# Substitutions at the interface of a nanobody and a phage terminase small subunit

The starting design is a 116-residue nanobody that sits against a largely helical surface of its target, a bacterial phage terminase small subunit of the P27 family.

Target sequence: MKSPAPPKHLSAEARRWWRRLVSEYDITDEAGLLLLLAALEAFDRMRDAQAEIGRDGIVTLDRFGQRKPHPACVIERDARAQMLAALRALNLDLEPVRDAPGRPPGR

Starting nanobody: QLQLVESGGGLVQAGGSLRLSCTASGSYDLAGWFRQGPGKEREFVAYINLLFGITYYADSVKGRFTISRDNAKNTLYLQMNSLKSEDTAVYYCAAINYSREPTLVWGKGTRVTVSS

This is the structural model for those sequences.
Amino acid sequence: MKSPAPPKHLSAEARRWWRRLVSEYDITDEAGLLLLLAALEAFDRMRDAQAEIGRDGIVTLDRFGQRKPHPACVIERDARAQMLAALRALNLDLEPVRDAPGRPPGR
Amino acid sequence: QLQLVESGGGLVQAGGSLRLSCTASGSYDLAGWFRQGPGKEREFVAYINLLFGITYYADSVKGRFTISRDNAKNTLYLQMNSLKSEDTAVYYCAAINYSREPTLVWGKGTRVTVSS
């Protein structure tokens, strides 16, 4: 597969990122594509959490009337962390491909 | 250090079934199965993201293969049904734990031969 299509279970936004990142960094190896998939699954989870927060606000009241963060705030934080961990495992030092080699070696 | 050991390969007739196992020495966040047929490049088969409970399959195996995990045994499975001669390959398990080993760890592989 020369230019692997984004998996269809990803959101439209995540699929746009897949195409952009595969092209920018020339990601063609199995390990790289698997890690990209995991990163974008985390991205979608992060966006779902952001949408819940947008509807409800970042603060809710507990059973004592005390202000507490919306439960989705923890989900967003954790999803963002997982996305960044997967991107770091891809060893994306964020230099776009021009005349340079594709994906940097993994670490 | 994460280590993976595959088992369950063997000879099977076309149309038959086989279940592969992959036992891990530690925890991981995502895992998958890959295969390499005779004279071919290694290709993706199936994936599981344990963090989000997501599975994904190559088109060539979708509907016939199922990836699953037994958490108590720390064992990943690939149930392969309706096997075809084109499924003949060495099957590899691969996994990653982001917090420990930021690279994909591979097993040694288990051979599957589908006879017609």

Numbering is sequential along each chain and follows no antibody scheme. All structures and changes in binding are computational predictions, unconfirmed by measurement.

Binder residues Y47 and N49 hydrogen-bond to target E41, with F52 and I54 packed around it. Binder L30, I96 and L104 cover a nonpolar patch formed by target A31, L34 and L35. Binder Y56 reaches target P7, H9 and L37, while Y98 lies against target A85 and A86. Each candidate derives from the best design so far, called the template.

## 1. Position 102

Substituting P to T at position 102 strengthens predicted binding to the target. Proline rests against target A89, which threonine only grazes, and binder F34 gains contact with target A31. Removing proline may let the loop settle differently, although the contacts give no clear explanation. This candidate becomes the template.

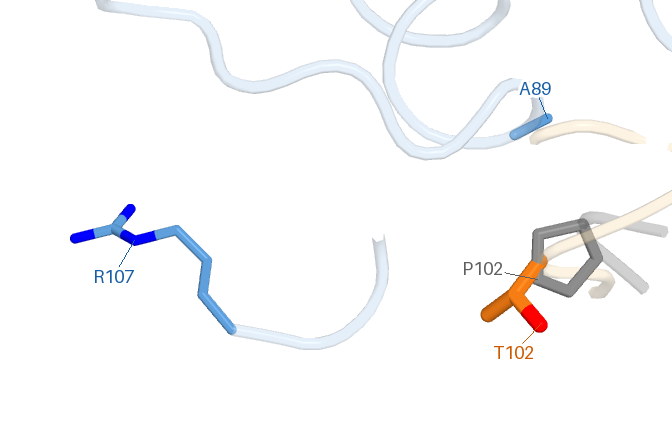
P to T at position 102, with the old side chain in gray, the new in orange, and target A89 and R107 in blue. Throughout, dashed lines are the polar contacts of just the one model drawn; a bond that most other predictions lack is treated as absent in the text.

## 2. Position 30

Here L to F at position 30 is examined. Predicted binding is greatly diminished by it. Leucine lightly touches target L34 and A38, whereas with phenylalanine the binder cannot be placed reliably. The ring may be too bulky for this space.

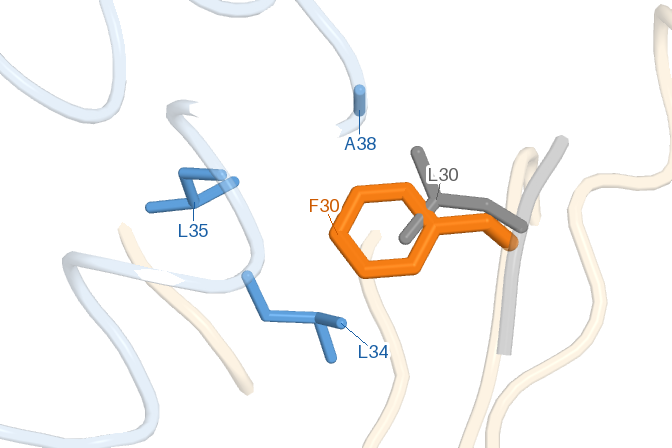
L to F at position 30, beside target L34, L35 and A38.

## 3. Positions 47, 98 and 103

With Y to F at position 47, Y to E at position 98 and T to R at position 103, the binder is predicted to fall far short of the template. No dependable pose emerges. Losing the hydroxyl that bonds to target E41 could be responsible, as could placing a charge beside target A85 and A86, but the effects cannot be separated.

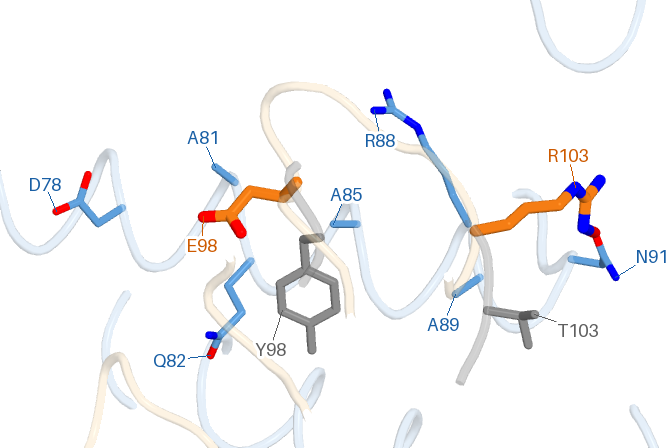
Y to E at position 98 and T to R at position 103, with target residues including Q82, A85, R88 and A89.

## 4. Position 47

With Y to N at position 47, computed binding falls sharply. Tyrosine lies against target L34, L37, A38 and E41 and hydrogen-bonds to the glutamate. Asparagine is probably too short to do the same, and the binder adopts another pose, in which N47 meets target I58.

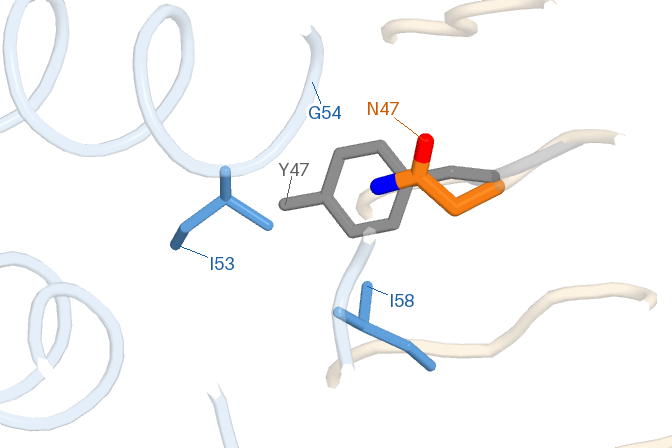
Y to N at position 47, with the old binder laid onto the new pose near target I53, G54 and I58.

## 5. Position 102

Substituting T to N at position 102 leaves predicted binding essentially unchanged. A glancing contact with target A89 gives way to packing against target L92, suggesting that either small polar side chain is acceptable. The template keeps threonine.

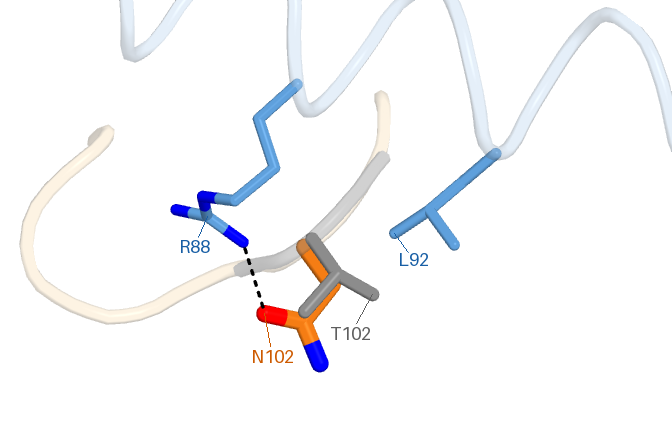
T to N at position 102, near target R88 and L92.

## 6. Position 104

This candidate carries L to K at position 104, and modelled binding is much diminished. Leucine contacts target A31 and L35, while lysine retains only A31. The pose shifts, and a salt bridge gained between binder R42 and target E30 does not compensate. A charge appears ill suited to this nonpolar patch.

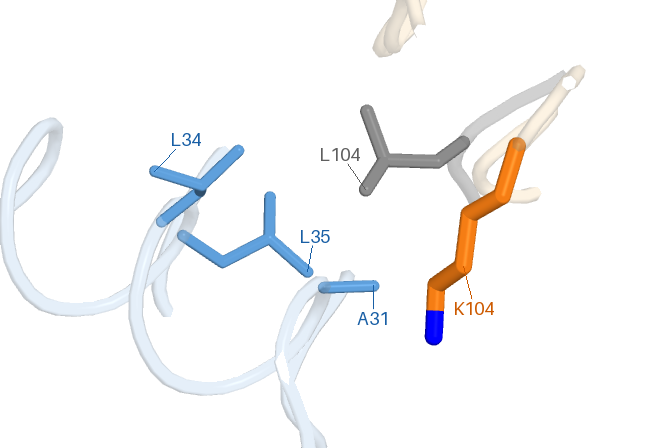
L to K at position 104, beside target A31, L34 and L35.

## 7. Position 49

With N to L at position 49, the binder is predicted to underperform the template by a wide margin. Asparagine hydrogen-bonds to target E41, which the similarly sized leucine side chain cannot do. That loss may explain why no reliable binding arrangement is found.

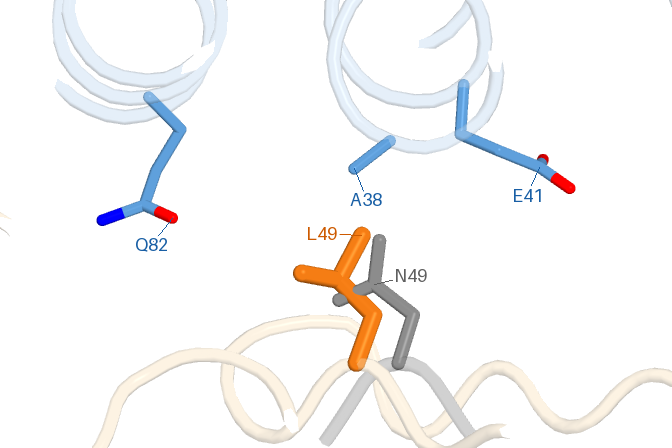
N to L at position 49, near target A38, E41 and Q82.

## 8. Position 98

With Y to N at position 98, predicted binding drops steeply. Tyrosine covers target A85 and A86, but asparagine only brushes A85. Among other rearrangements, binder N49 gains a hydrogen bond to target Q82, yet the lost nonpolar cover seems to matter more.

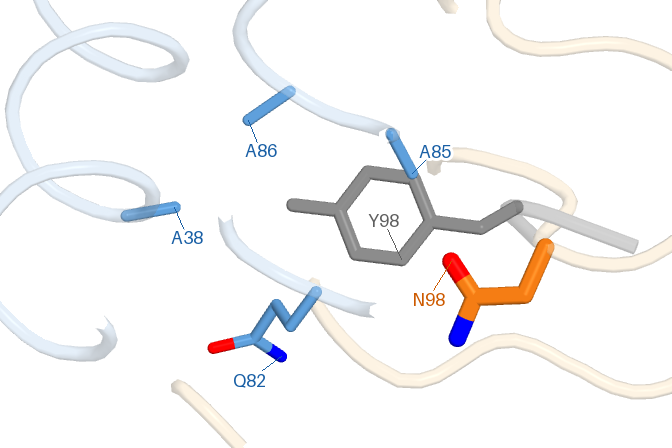
Y to N at position 98, with target A38, Q82, A85 and A86.

## 9. Position 98

Substituting Y to L at position 98 strengthens computed binding. Leucine keeps the packing against target A85 and A86, binder L30 gains target L34 and A38, and binder N49 bonds to target Q82, though some other contacts lapse. Since that bond also appears with asparagine at 98, the likelier advantage is a compact hydrophobic fit over the alanines. This candidate becomes the template.

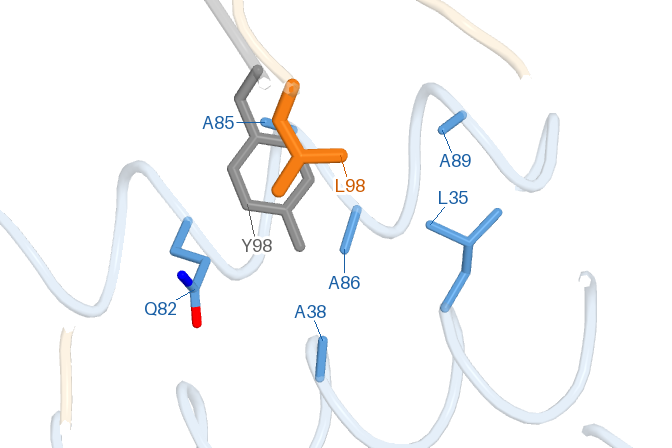
Y to L at position 98, with target residues including Q82, A85 and A86.

## 10. Positions 50, 55 and 104

Here L to V at position 50, T to I at position 55 and L to F at position 104 are examined together. Predicted binding is enhanced. Positions 50 and 55 make no persistent target contact before or after. In the current template L104 touches target A31 and L34, and phenylalanine extends this to L35, which binder I96 relinquishes. The broader ring plausibly helps, but its contribution is not isolated. All three substitutions enter the template.

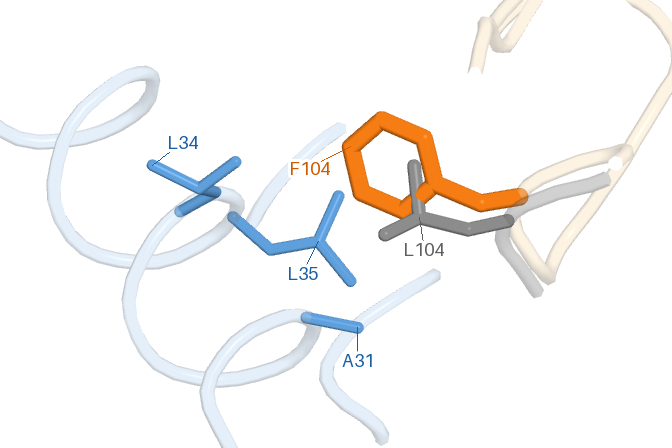
L to F at position 104, beside target A31, L34 and L35.

## 11. Positions 52, 54 and 98

With F to D at position 52, I to R at position 54 and L to H at position 98, the binder is expected to perform far below the template. It has no well-defined pose. The replaced side chains pack against target A42, R45 and A79, against E41, and against A85 and A86, respectively. Making all three polar or charged probably sacrifices too much hydrophobic contact.

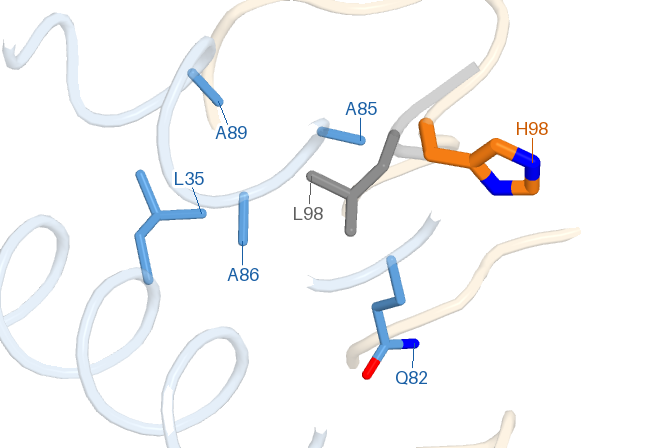
L to H at position 98, with the variant laid onto the earlier pose near target Q82, A85 and A86.

## 12. Positions 49, 52 and 56

With N to E at position 49, F to H at position 52 and Y to W at position 56, modelled binding falls greatly. Binder E49 bonds to target Q82 but no longer to E41, which it may repel. H52 hydrogen-bonds to target R45 while giving up A42 and A79, and W56 keeps the tyrosine's partners. Binder L51 also loses target D78 and Q82. No single substitution can be assigned the decline.

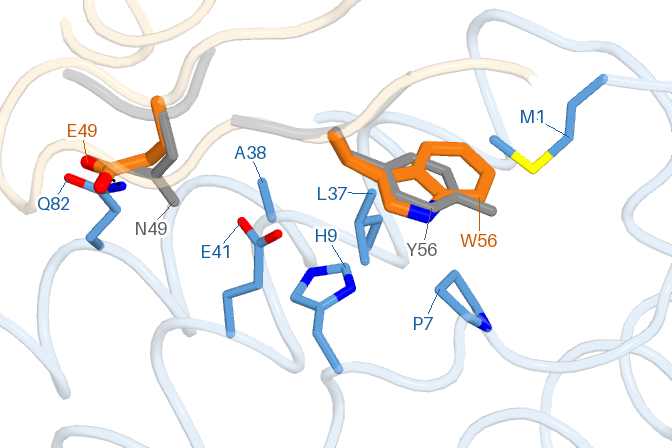
Y to W at position 56 and N to E at position 49, with target residues including P7, H9, L37, E41 and Q82.

## 13. Positions 47, 52 and 102

Combining Y to V at position 47, F to Q at position 52 and T to E at position 102 weakens predicted binding. Valine retains target L34 but loses L37 and E41. Glutamine trades contact with target A79 for hydrogen bonds to R45 and Q82, while E102, like threonine, scarcely reaches target A89. The new bonds may partly offset the missing tyrosine.

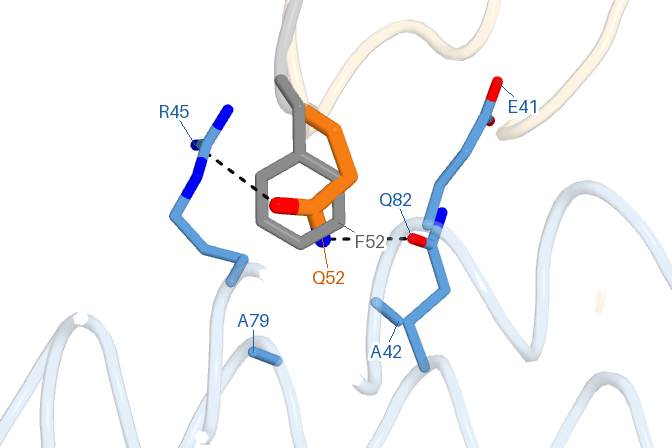
F to Q at position 52, among target E41, A42, R45, A79 and Q82.

## 14. Position 56

Here the substitution is Y to F at position 56, and computed binding is largely unaffected. Both rings lie against target P7, H9 and L37, so the hydroxyl appears dispensable. The template retains tyrosine.

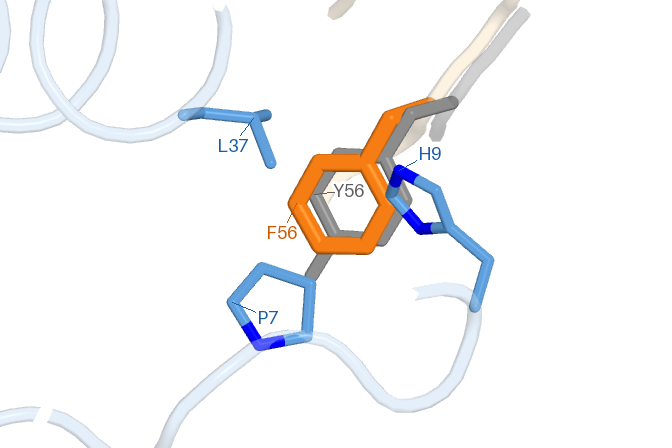
Y to F at position 56, beside target P7, H9 and L37.

## 15. Position 30

With L to Q at position 30, the binder is predicted to trail the template by a large margin. Both side chains contact target A38, while binder I54 gains target H9 and binder L51 loses target D78. These small changes do not explain the size of the loss, though burying a polar amide may be costly.

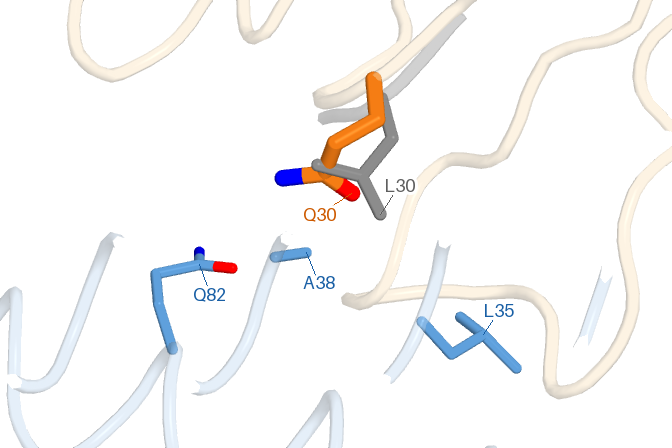
L to Q at position 30, near target L35, A38 and Q82.

## 16. Position 52

With F to L at position 52, predicted binding stays about level. Leucine keeps target A42 and R45, exchanges A79 for E41 and adds a backbone hydrogen bond with R45. An aromatic ring thus seems unnecessary here, and the template is unchanged.

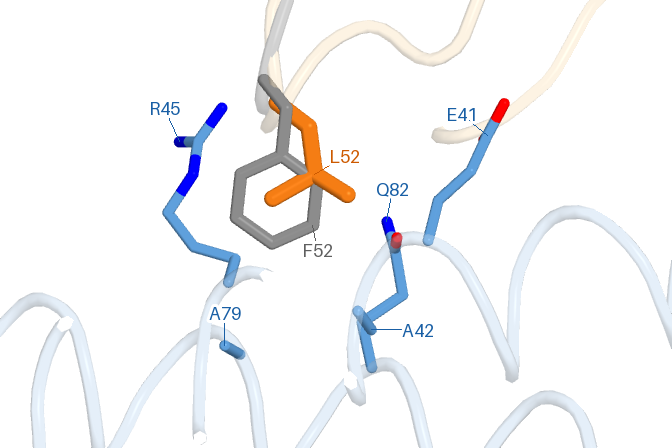
F to L at position 52, among target E41, A42, R45, A79 and Q82.

## The resulting design and the target's preferences

Candidate 10 is the best design, with a confidently modelled interface and far better predicted binding than the start. It carries L to V at position 50, T to I at 55, Y to L at 98, P to T at 102 and L to F at 104.

Final nanobody: QLQLVESGGGLVQAGGSLRLSCTASGSYDLAGWFRQGPGKEREFVAYINVLFGIIYYADSVKGRFTISRDNAKNTLYLQMNSLKSEDTAVYYCAAINLSRETTFVWGKGTRVTVSS

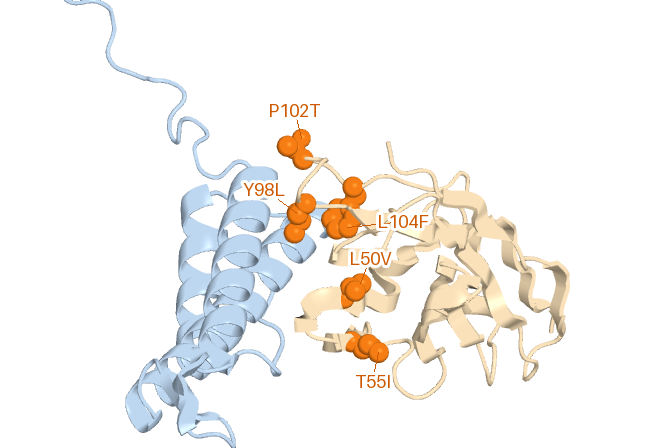
The final complex, with the target in pale blue, the binder in pale orange and side chains that differ from the start as orange spheres.

The predictions favor a polar center surrounded by hydrophobic packing. At the center, binder Y47 and N49 hydrogen-bond to target E41, and N49 also reaches target Q82. Around them, the preferred binder residues are leucine at 30 against target A38, leucine at 98 over target A85 and A86, and a large nonpolar residue such as phenylalanine at 104 over target A31, L34 and L35. There is more latitude at 52 (phenylalanine or leucine), 56 (tyrosine or phenylalanine) and 102 (threonine or asparagine).

The predictions disfavor shortening Y47, removing the hydrogen-bond donor at 49, placing a bulky ring at 30, and introducing polar or charged side chains at 30, 98 or 104.